# Fitting an antibody to a bacterial oxidoreductase

The antibody Fv in this design covers a patch of beta strands and neighboring loops on a bacterial oxidoreductase. The surface mixes prolines and hydrophobic side chains with polar groups and exposed backbone.

Target sequence: MRKNIPEPMSPNPFCIQRVQKETHDTFTIDLKPVNGTGDVSFAAGQLNMLYVFGVGEAPISLSGDPINPHLYKHTVREVGIVTKAMRKLKQGEVLGVRGPFGSHWPVERRQ

Starting antibody: VH: EVQLQQSGAELVKPGASVKLSCTASGFTINDNAMHWVKQRPEKGLEWIGRILPFFGSIKYDPKFQDKATITADTSSNTAYLQLSSLTSEDTAVYYCAGQGKAAIKYWGQGTTLTVSS VL: DIQMTQSPASLSASVGETVTITCRASGNIDGFLAWYQQKQGKSPQLLVYNANNLGDGVPSRFSGSGSGTQYSLKINSLQPEDFGSYYCQHNDPDISTFGGGTKLEIK

Here is the predicted structure of the unmutated complex.
Amino acid sequence: MRKNIPEPMSPNPFCIQRVQKETHDTFTIDLKPVNGTGDVSFAAGQLNMLYVFGVGEAPISLSGDPINPHLYKHTVREVGIVTKAMRKLKQGEVLGVRGPFGSHWPVERRQ
Amino acid sequence: EVQLQQSGAELVKPGASVKLSCTASGFTINDNAMHWVKQRPEKGLEWIGRILPFFGSIKYDPKFQDKATITADTSSNTAYLQLSSLTSEDTAVYYCAGQGKAAIKYWGQGTTLTVSS
Amino acid sequence: DIQMTQSPASLSASVGETVTITCRASGNIDGFLAWYQQKQGKSPQLLVYNANNLGDGVPSRFSGSGSGTQYSLKINSLQPEDFGSYYCQHNDPDISTFGGGTKLEIK
């Protein structure tokens, strides 16, 4: 019986602090945890799975300086349905974050 | 069209508990934050807390931490506010409210709670 | 925990006048501020989100401004339907607080 198997990592809620257009198809999104004062950690080369409600999730590399403990920064290229939906989100909206992960992400990614 | 329908007025005795409900239509509570707000005339609007059902995340104003319990049933698209150990200070109108893009946008009609001996 | 101080607590003005209501946060809220209107006997309605964006269907005579700890709601050319109560809110999804409210009465 497997009732004590640890749950898979669930997404955590993050609030969008800023959305900055970089080019015609690229934007940077700043994310702060909803559940706390916003200290986060990552290493260079890591990624998060970013979940947009009703649309799906996508693996997006972390950008910015890992020394900044307050937020995740992601520079995103609008290449698919999830990232195009992500571009429409505004400051104050919430999305889900799983991670950080190395260069490998979960096999069961949705759209 | 979004509609938040709240349960009817309540008259309860001090010391009791009450559970108020808020059923959404045109708005999926699992995809959004649901808030509860108290209003007494002399204090205006007071934020009680909110639930993010998809994440299982609940936050309360510290003043309500030991008074209120917020839950949700995503299958019935209904949020709940339970108030315990009622006193006359709990007599108020209680609103449920749904998050829009970046702020609370959708409001229920309010439920009047009267706590009287 | 952020405290919101709203002023004035009450205000009387004539139709056609311009009024300004202010809201001060006890710490920087980075523009996470909304404004609501509540008419007598009705539920609140969103006017402004993220400090300076009008909600859907809100007349352009309303405008919000501010940054950091100080924010304002301006109502140009006051109309009879504008009387009621106004509330600011720090609307960060982690922590949220309403201001004390401003009752606007039309002379």

All structures and binding outcomes here come from computation, not measurement. Numbering runs sequentially along each chain. Antibody residues are labeled heavy or light, and the rest belong to the target. Each trial is compared with the parent sequence, the best design so far.

## Trial 1: heavy R50K + heavy L52G

Following heavy R50K + heavy L52G, the complex is predicted to be far less stable. In CDR-H2, heavy R50 grazes the target's V34 and N35, while heavy L52 rests on P13. The variant has no reliable pose. Glycine removes a hydrophobic side chain and may loosen the loop, but either mutation could be responsible.

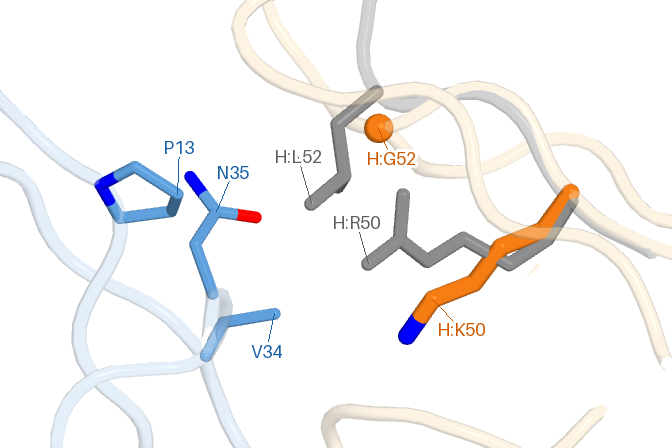
Heavy R50K + heavy L52G overlaid on the parent's pose near target P13, V34 and N35, with old side chains gray, new ones orange and the target blue. The close-ups each come from a single predicted structure, whose polar contacts are dashed; the text follows the consensus of the predictions, so the two can differ.

## Trial 2: heavy Q99R + heavy A102S

Introduce heavy Q99R + heavy A102S and predicted binding improves. In CDR-H3, heavy Q99 has no lasting contact and heavy A102 only brushes the target. Now the arginine hydrogen-bonds to the backbone of G92, and the serine to that of Q91. Arginine's reach and serine's small hydroxyl both seem suited to this exposed backbone. The pair joins the parent sequence.

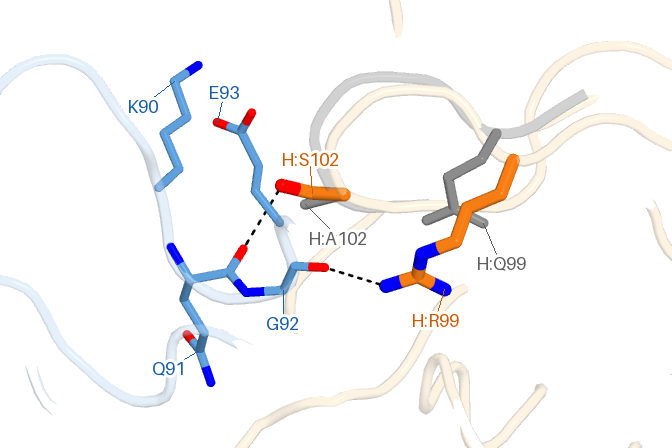
Heavy Q99R + heavy A102S beside target K90, Q91, G92 and E93.

## Trial 3: light D30Q + light N50H

The next change is light D30Q + light N50H, and the outcome is a steep decline in predicted binding. Light D30 (CDR-L1) and light N50 (CDR-L2) both hydrogen-bond with the target's Q91. The variant docks differently, with the glutamine bonding to Y51 and the histidine against S10. The original short polar residues may help anchor the pose.

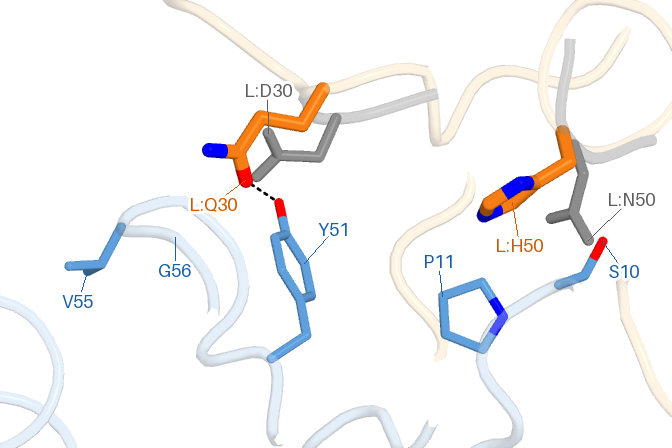
Light D30Q + light N50H near target S10, P11 and Y51, with the parent overlaid on the new pose.

## Trial 4: heavy K101Y + light F32L

Grafting heavy K101Y + light F32L onto the parent sequence loosens its modeled grip. Heavy K101 lies against the oppositely charged E93, whereas tyrosine finds no steady partner. In CDR-L1, the ring of light F32 spans C15, Q17, Q91 and G92, but the smaller leucine keeps only Q91. A new hydrogen bond from light Y49 to K90 does not compensate.

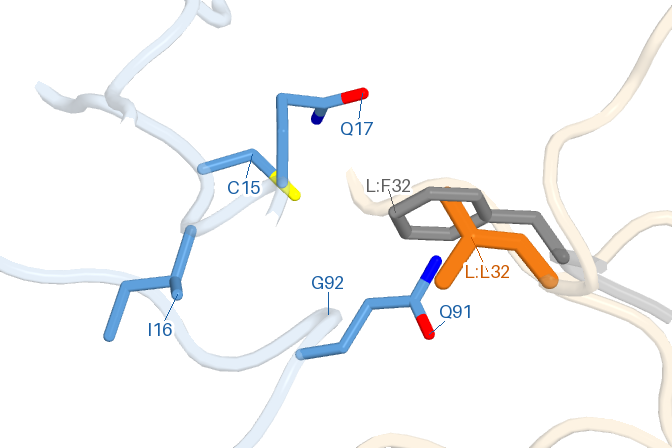
Light F32L beside target C15, Q17, Q91 and G92.

## Trial 5: heavy D31V + heavy K101Y

The heavy D31V + heavy K101Y variant is predicted to associate far less readily than the parent. Heavy D31, in CDR-H1, normally leans on the target's F53. Valine might seem a natural partner for that ring, but no convincing pose emerges. With the lysine beside E93 also gone, the cause remains unclear.

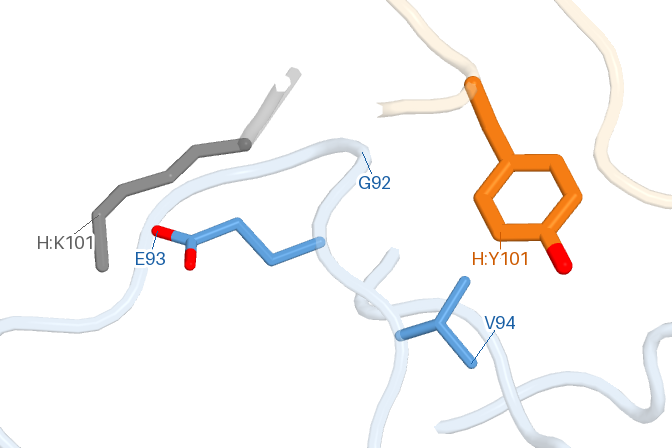
Heavy K101Y overlaid on the parent's pose near target G92, E93 and V94.

## Trial 6: heavy A103R + light G31N

Following heavy A103R + light G31N, the modeled complex is more stable. Heavy position 103 has no steady target contact before or after, and light position 31 still only skims Q91. Heavy S102, however, now nestles against G92 and adds a hydrogen bond to the E93 backbone. The benefit may be indirect, perhaps through loop positioning. Both mutations are carried forward.

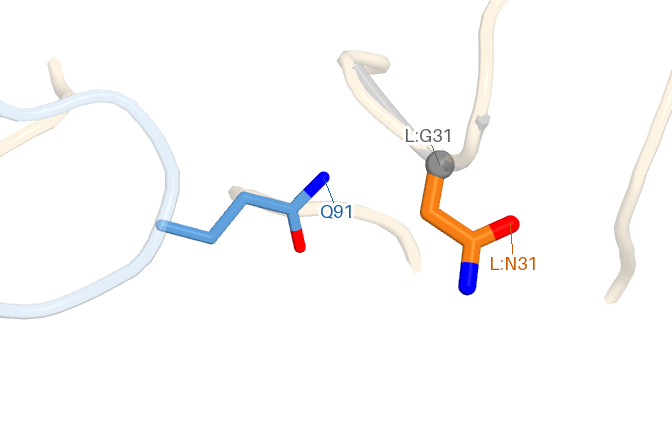
Light G31N beside target Q91.

## Trial 7: heavy K101L + heavy S102T

Introduce heavy K101L + heavy S102T and what you get is a decline in predicted binding. Leucine leaves E93 for the hydrophobic C15 and V94. Threonine stays against G92 but loses serine's backbone hydrogen bonds. Heavy R99 also lets go of G92, and heavy L52 of P13. The new hydrophobic packing apparently cannot replace these contacts.

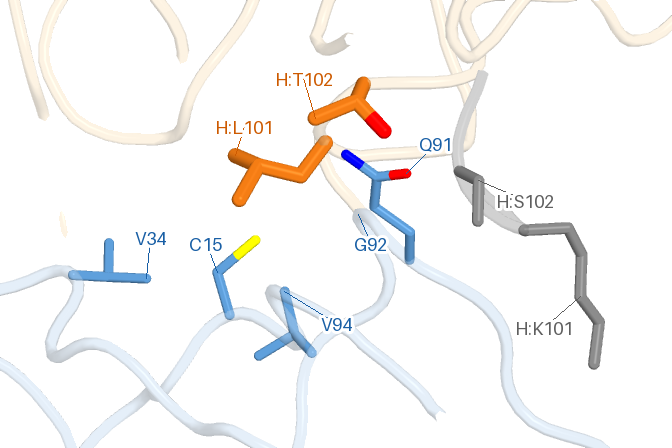
Heavy K101L + heavy S102T near target C15, Q91, G92 and V94, with the parent overlaid on the new pose.

## Trial 8: heavy R50F + heavy F55G

The binder receives heavy R50F + heavy F55G, and predicted binding falls sharply. Heavy F55, in CDR-H2, covers the largely nonpolar patch of P11, N12, P13, F53, V94 and G96, which glycine cannot fill. That could explain why no dependable pose remains, although heavy R50 is replaced too.

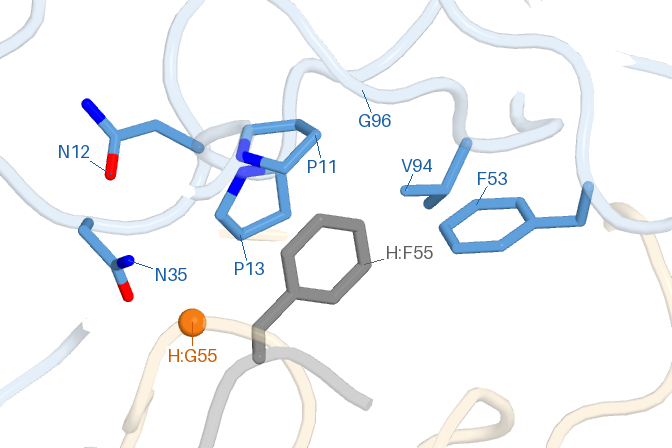
Heavy F55G with target P11, N12, P13, F53, V94 and G96.

## Trial 9: heavy D31Y + heavy S102N

Grafting on heavy D31Y + heavy S102N weakens the predicted grip. Tyrosine sits against F53, as aspartate does. Asparagine keeps the hydrogen bond to the Q91 backbone but merely presses against E93, and light N50 loses its packing on Q91. The larger amide may fit this stretch less well than serine.

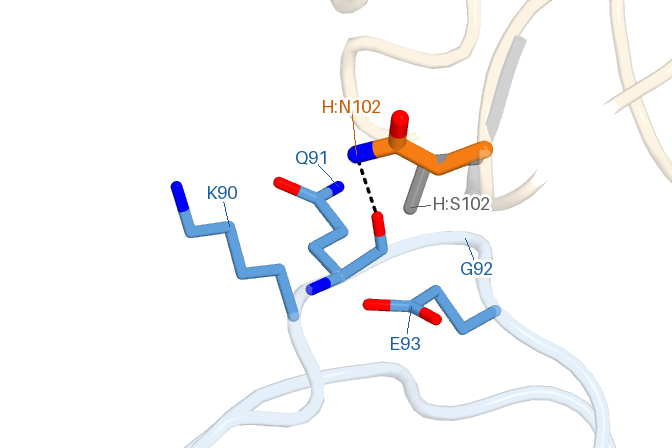
Heavy S102N beside target K90, Q91, G92 and E93.

## Trial 10: heavy R99Q + heavy S102A

With heavy R99Q + heavy S102A, the antibody is expected to associate much less readily. This reverses trial 2. Glutamine loses the bond to G92, and alanine, lacking a hydroxyl, loses those to Q91 and E93. Heavy D31 also slips off F53. The result supports the pair's value without separating their contributions.

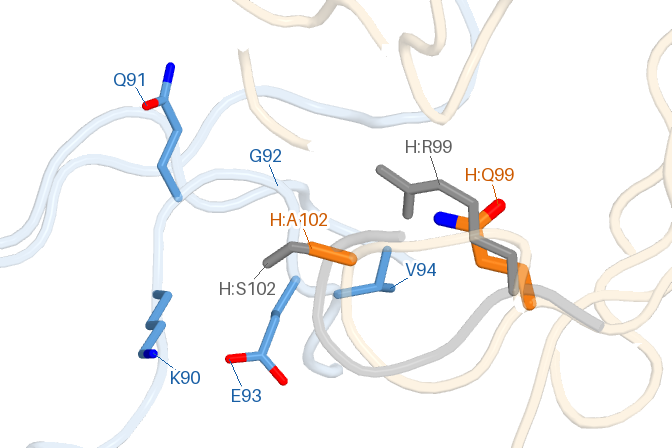
Heavy R99Q + heavy S102A beside the target stretch from K90 to V94.

## Trial 11: heavy N30M + heavy R50L

Following heavy N30M + heavy R50L, predicted stability drops steeply. Heavy N30 (CDR-H1) and heavy R50 only graze the target, at F53 and V34/N35 respectively, so direct contacts hardly explain why no clear pose survives. Every variant replacing heavy R50 shares this fate, suggesting a structural role, though it is never mutated alone.

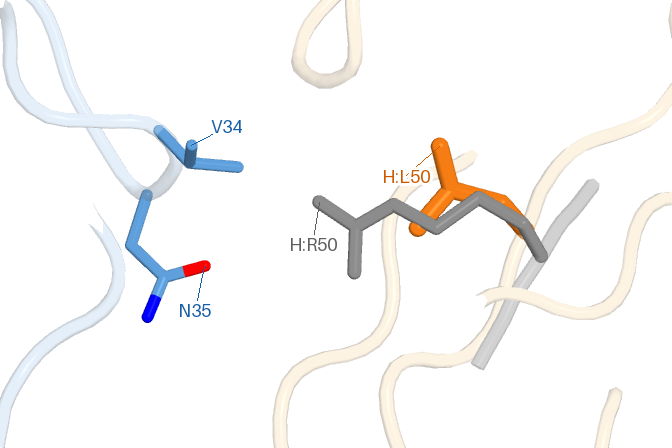
Heavy R50L with target V34 and N35.

## Trial 12: heavy S102R + light P93V

Introduce heavy S102R + light P93V and predicted binding suffers badly. In CDR-L3, valine keeps proline's contacts with C15, V34 and V94. Arginine retains the Q91 backbone bond but loses the one to E93, and brings positive charge close to the target's K90. Light N50 also loses its bond to Q91. Repulsion and crowding are plausible causes, as is losing proline's rigidity.

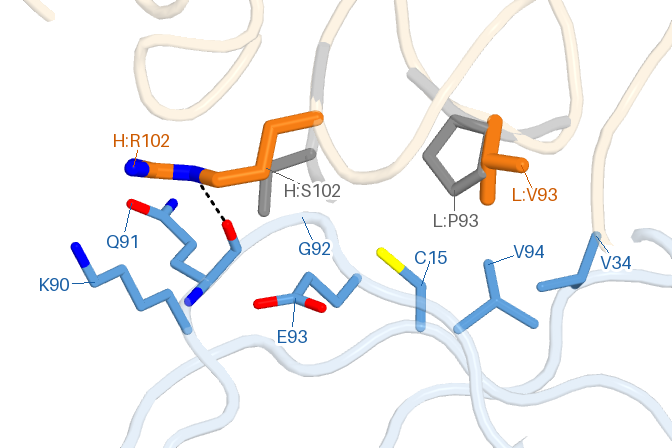
Heavy S102R + light P93V near target C15, V34, K90, Q91, E93 and V94.

## Trial 13: heavy S57D + light F32Y

The change here is heavy S57D + light F32Y, and the outcome is weaker predicted binding. In CDR-H2, aspartate preserves serine's hydrogen bond to N35. Tyrosine keeps most of the ring's packing and adds hydrogen bonds to Q17 and the I16 backbone, while light N50 loses packing on Q91. The new bonds may not repay the cost of stripping water from polar groups.

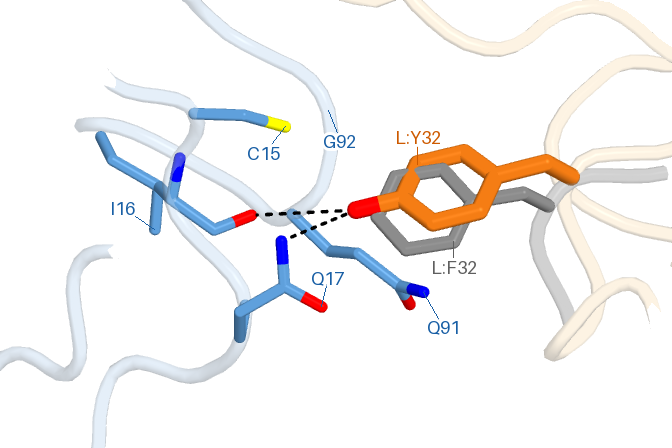
Light F32Y beside target C15, I16, Q17, Q91 and G92.

## Trial 14: heavy S57D + light Y49F

Grafting on heavy S57D + light Y49F leaves the modeled grip about the same. Aspartate again bonds to N35, now joined by heavy K59. Light Y49, a framework residue, only brushes K90, so phenylalanine gives up little in losing that contact. This hints that light F32Y is the costlier mutation in trial 13. The parent sequence stays.

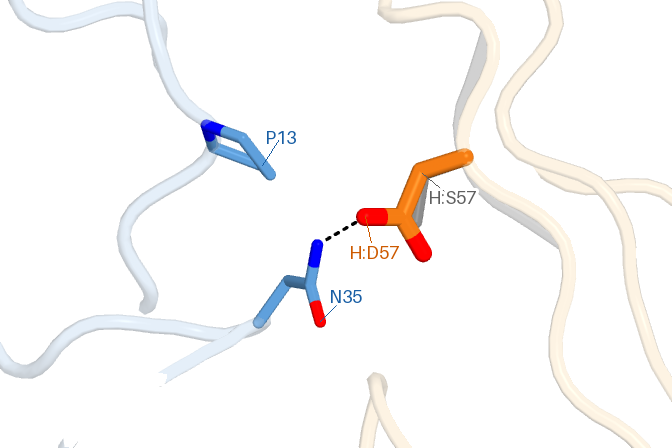
Heavy S57D near target P13 and N35.

## Trial 15: heavy K59R + light D94E

The heavy K59R + light D94E variant is predicted to associate about as readily as the parent. Both mutations preserve charge. In CDR-H2, arginine skims V34 and N35 as lysine does, plus G36. In CDR-L3, glutamate keeps aspartate's contact with V34 and reaches the G36 backbone with a hydrogen bond. This loop seems tolerant of longer side chains, but neither mutation is kept.

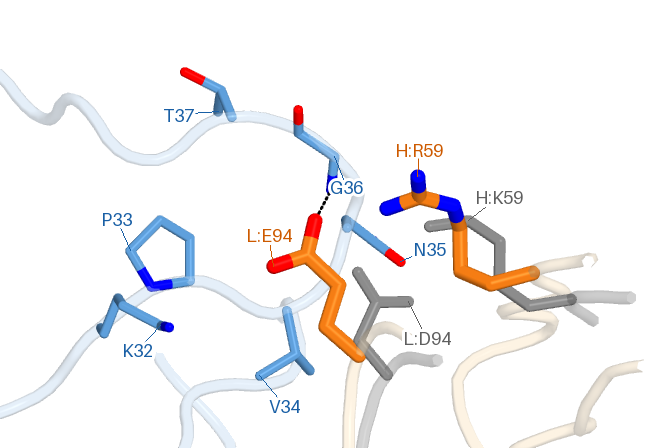
Heavy K59R + light D94E beside the target stretch from K32 to T37.

## What this target wants

The best design comes from trial 6 and carries heavy Q99R + heavy A102S + heavy A103R + light G31N. It is predicted to bind far better than the start, with moderate confidence in the modeled interface.

Final antibody: VH: EVQLQQSGAELVKPGASVKLSCTASGFTINDNAMHWVKQRPEKGLEWIGRILPFFGSIKYDPKFQDKATITADTSSNTAYLQLSSLTSEDTAVYYCAGRGKSRIKYWGQGTTLTVSS VL: DIQMTQSPASLSASVGETVTITCRASGNIDNFLAWYQQKQGKSPQLLVYNANNLGDGVPSRFSGSGSGTQYSLKINSLQPEDFGSYYCQHNDPDISTFGGGTKLEIK

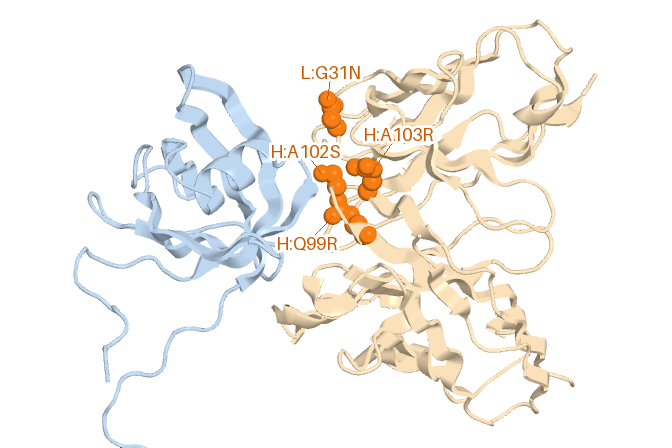
The final complex, with the target pale blue, the antibody pale orange and the mutated side chains as orange spheres.

The predictions favor hydrogen bonds to the target's Q91–E93 backbone, supplied by a long arginine at heavy 99 and a small serine at heavy 102. Around these, they favor lysine at heavy 101 beside E93, and short polar residues at light 30 and 50 facing Q91. Heavy R103 and light N31 appear to help indirectly, as a pair.

The modeled packing rests on hydrophobic side chains: heavy L52, F54 and F55 over the patch around P11, P13 and F53, light F32 across C15 and Q17, and light P93 against C15, V34 and V94.

Because mutations come in pairs, individual cautions are inferences. Still, the predictions argue against replacing heavy R50, cutting CDR-H2's hydrophobic residues down to glycine, enlarging heavy S102 or placing positive charge next to the target's K90. An extra hydrogen bond is not enough to improve predicted binding, and the gains here come with those to the Q91–E93 backbone.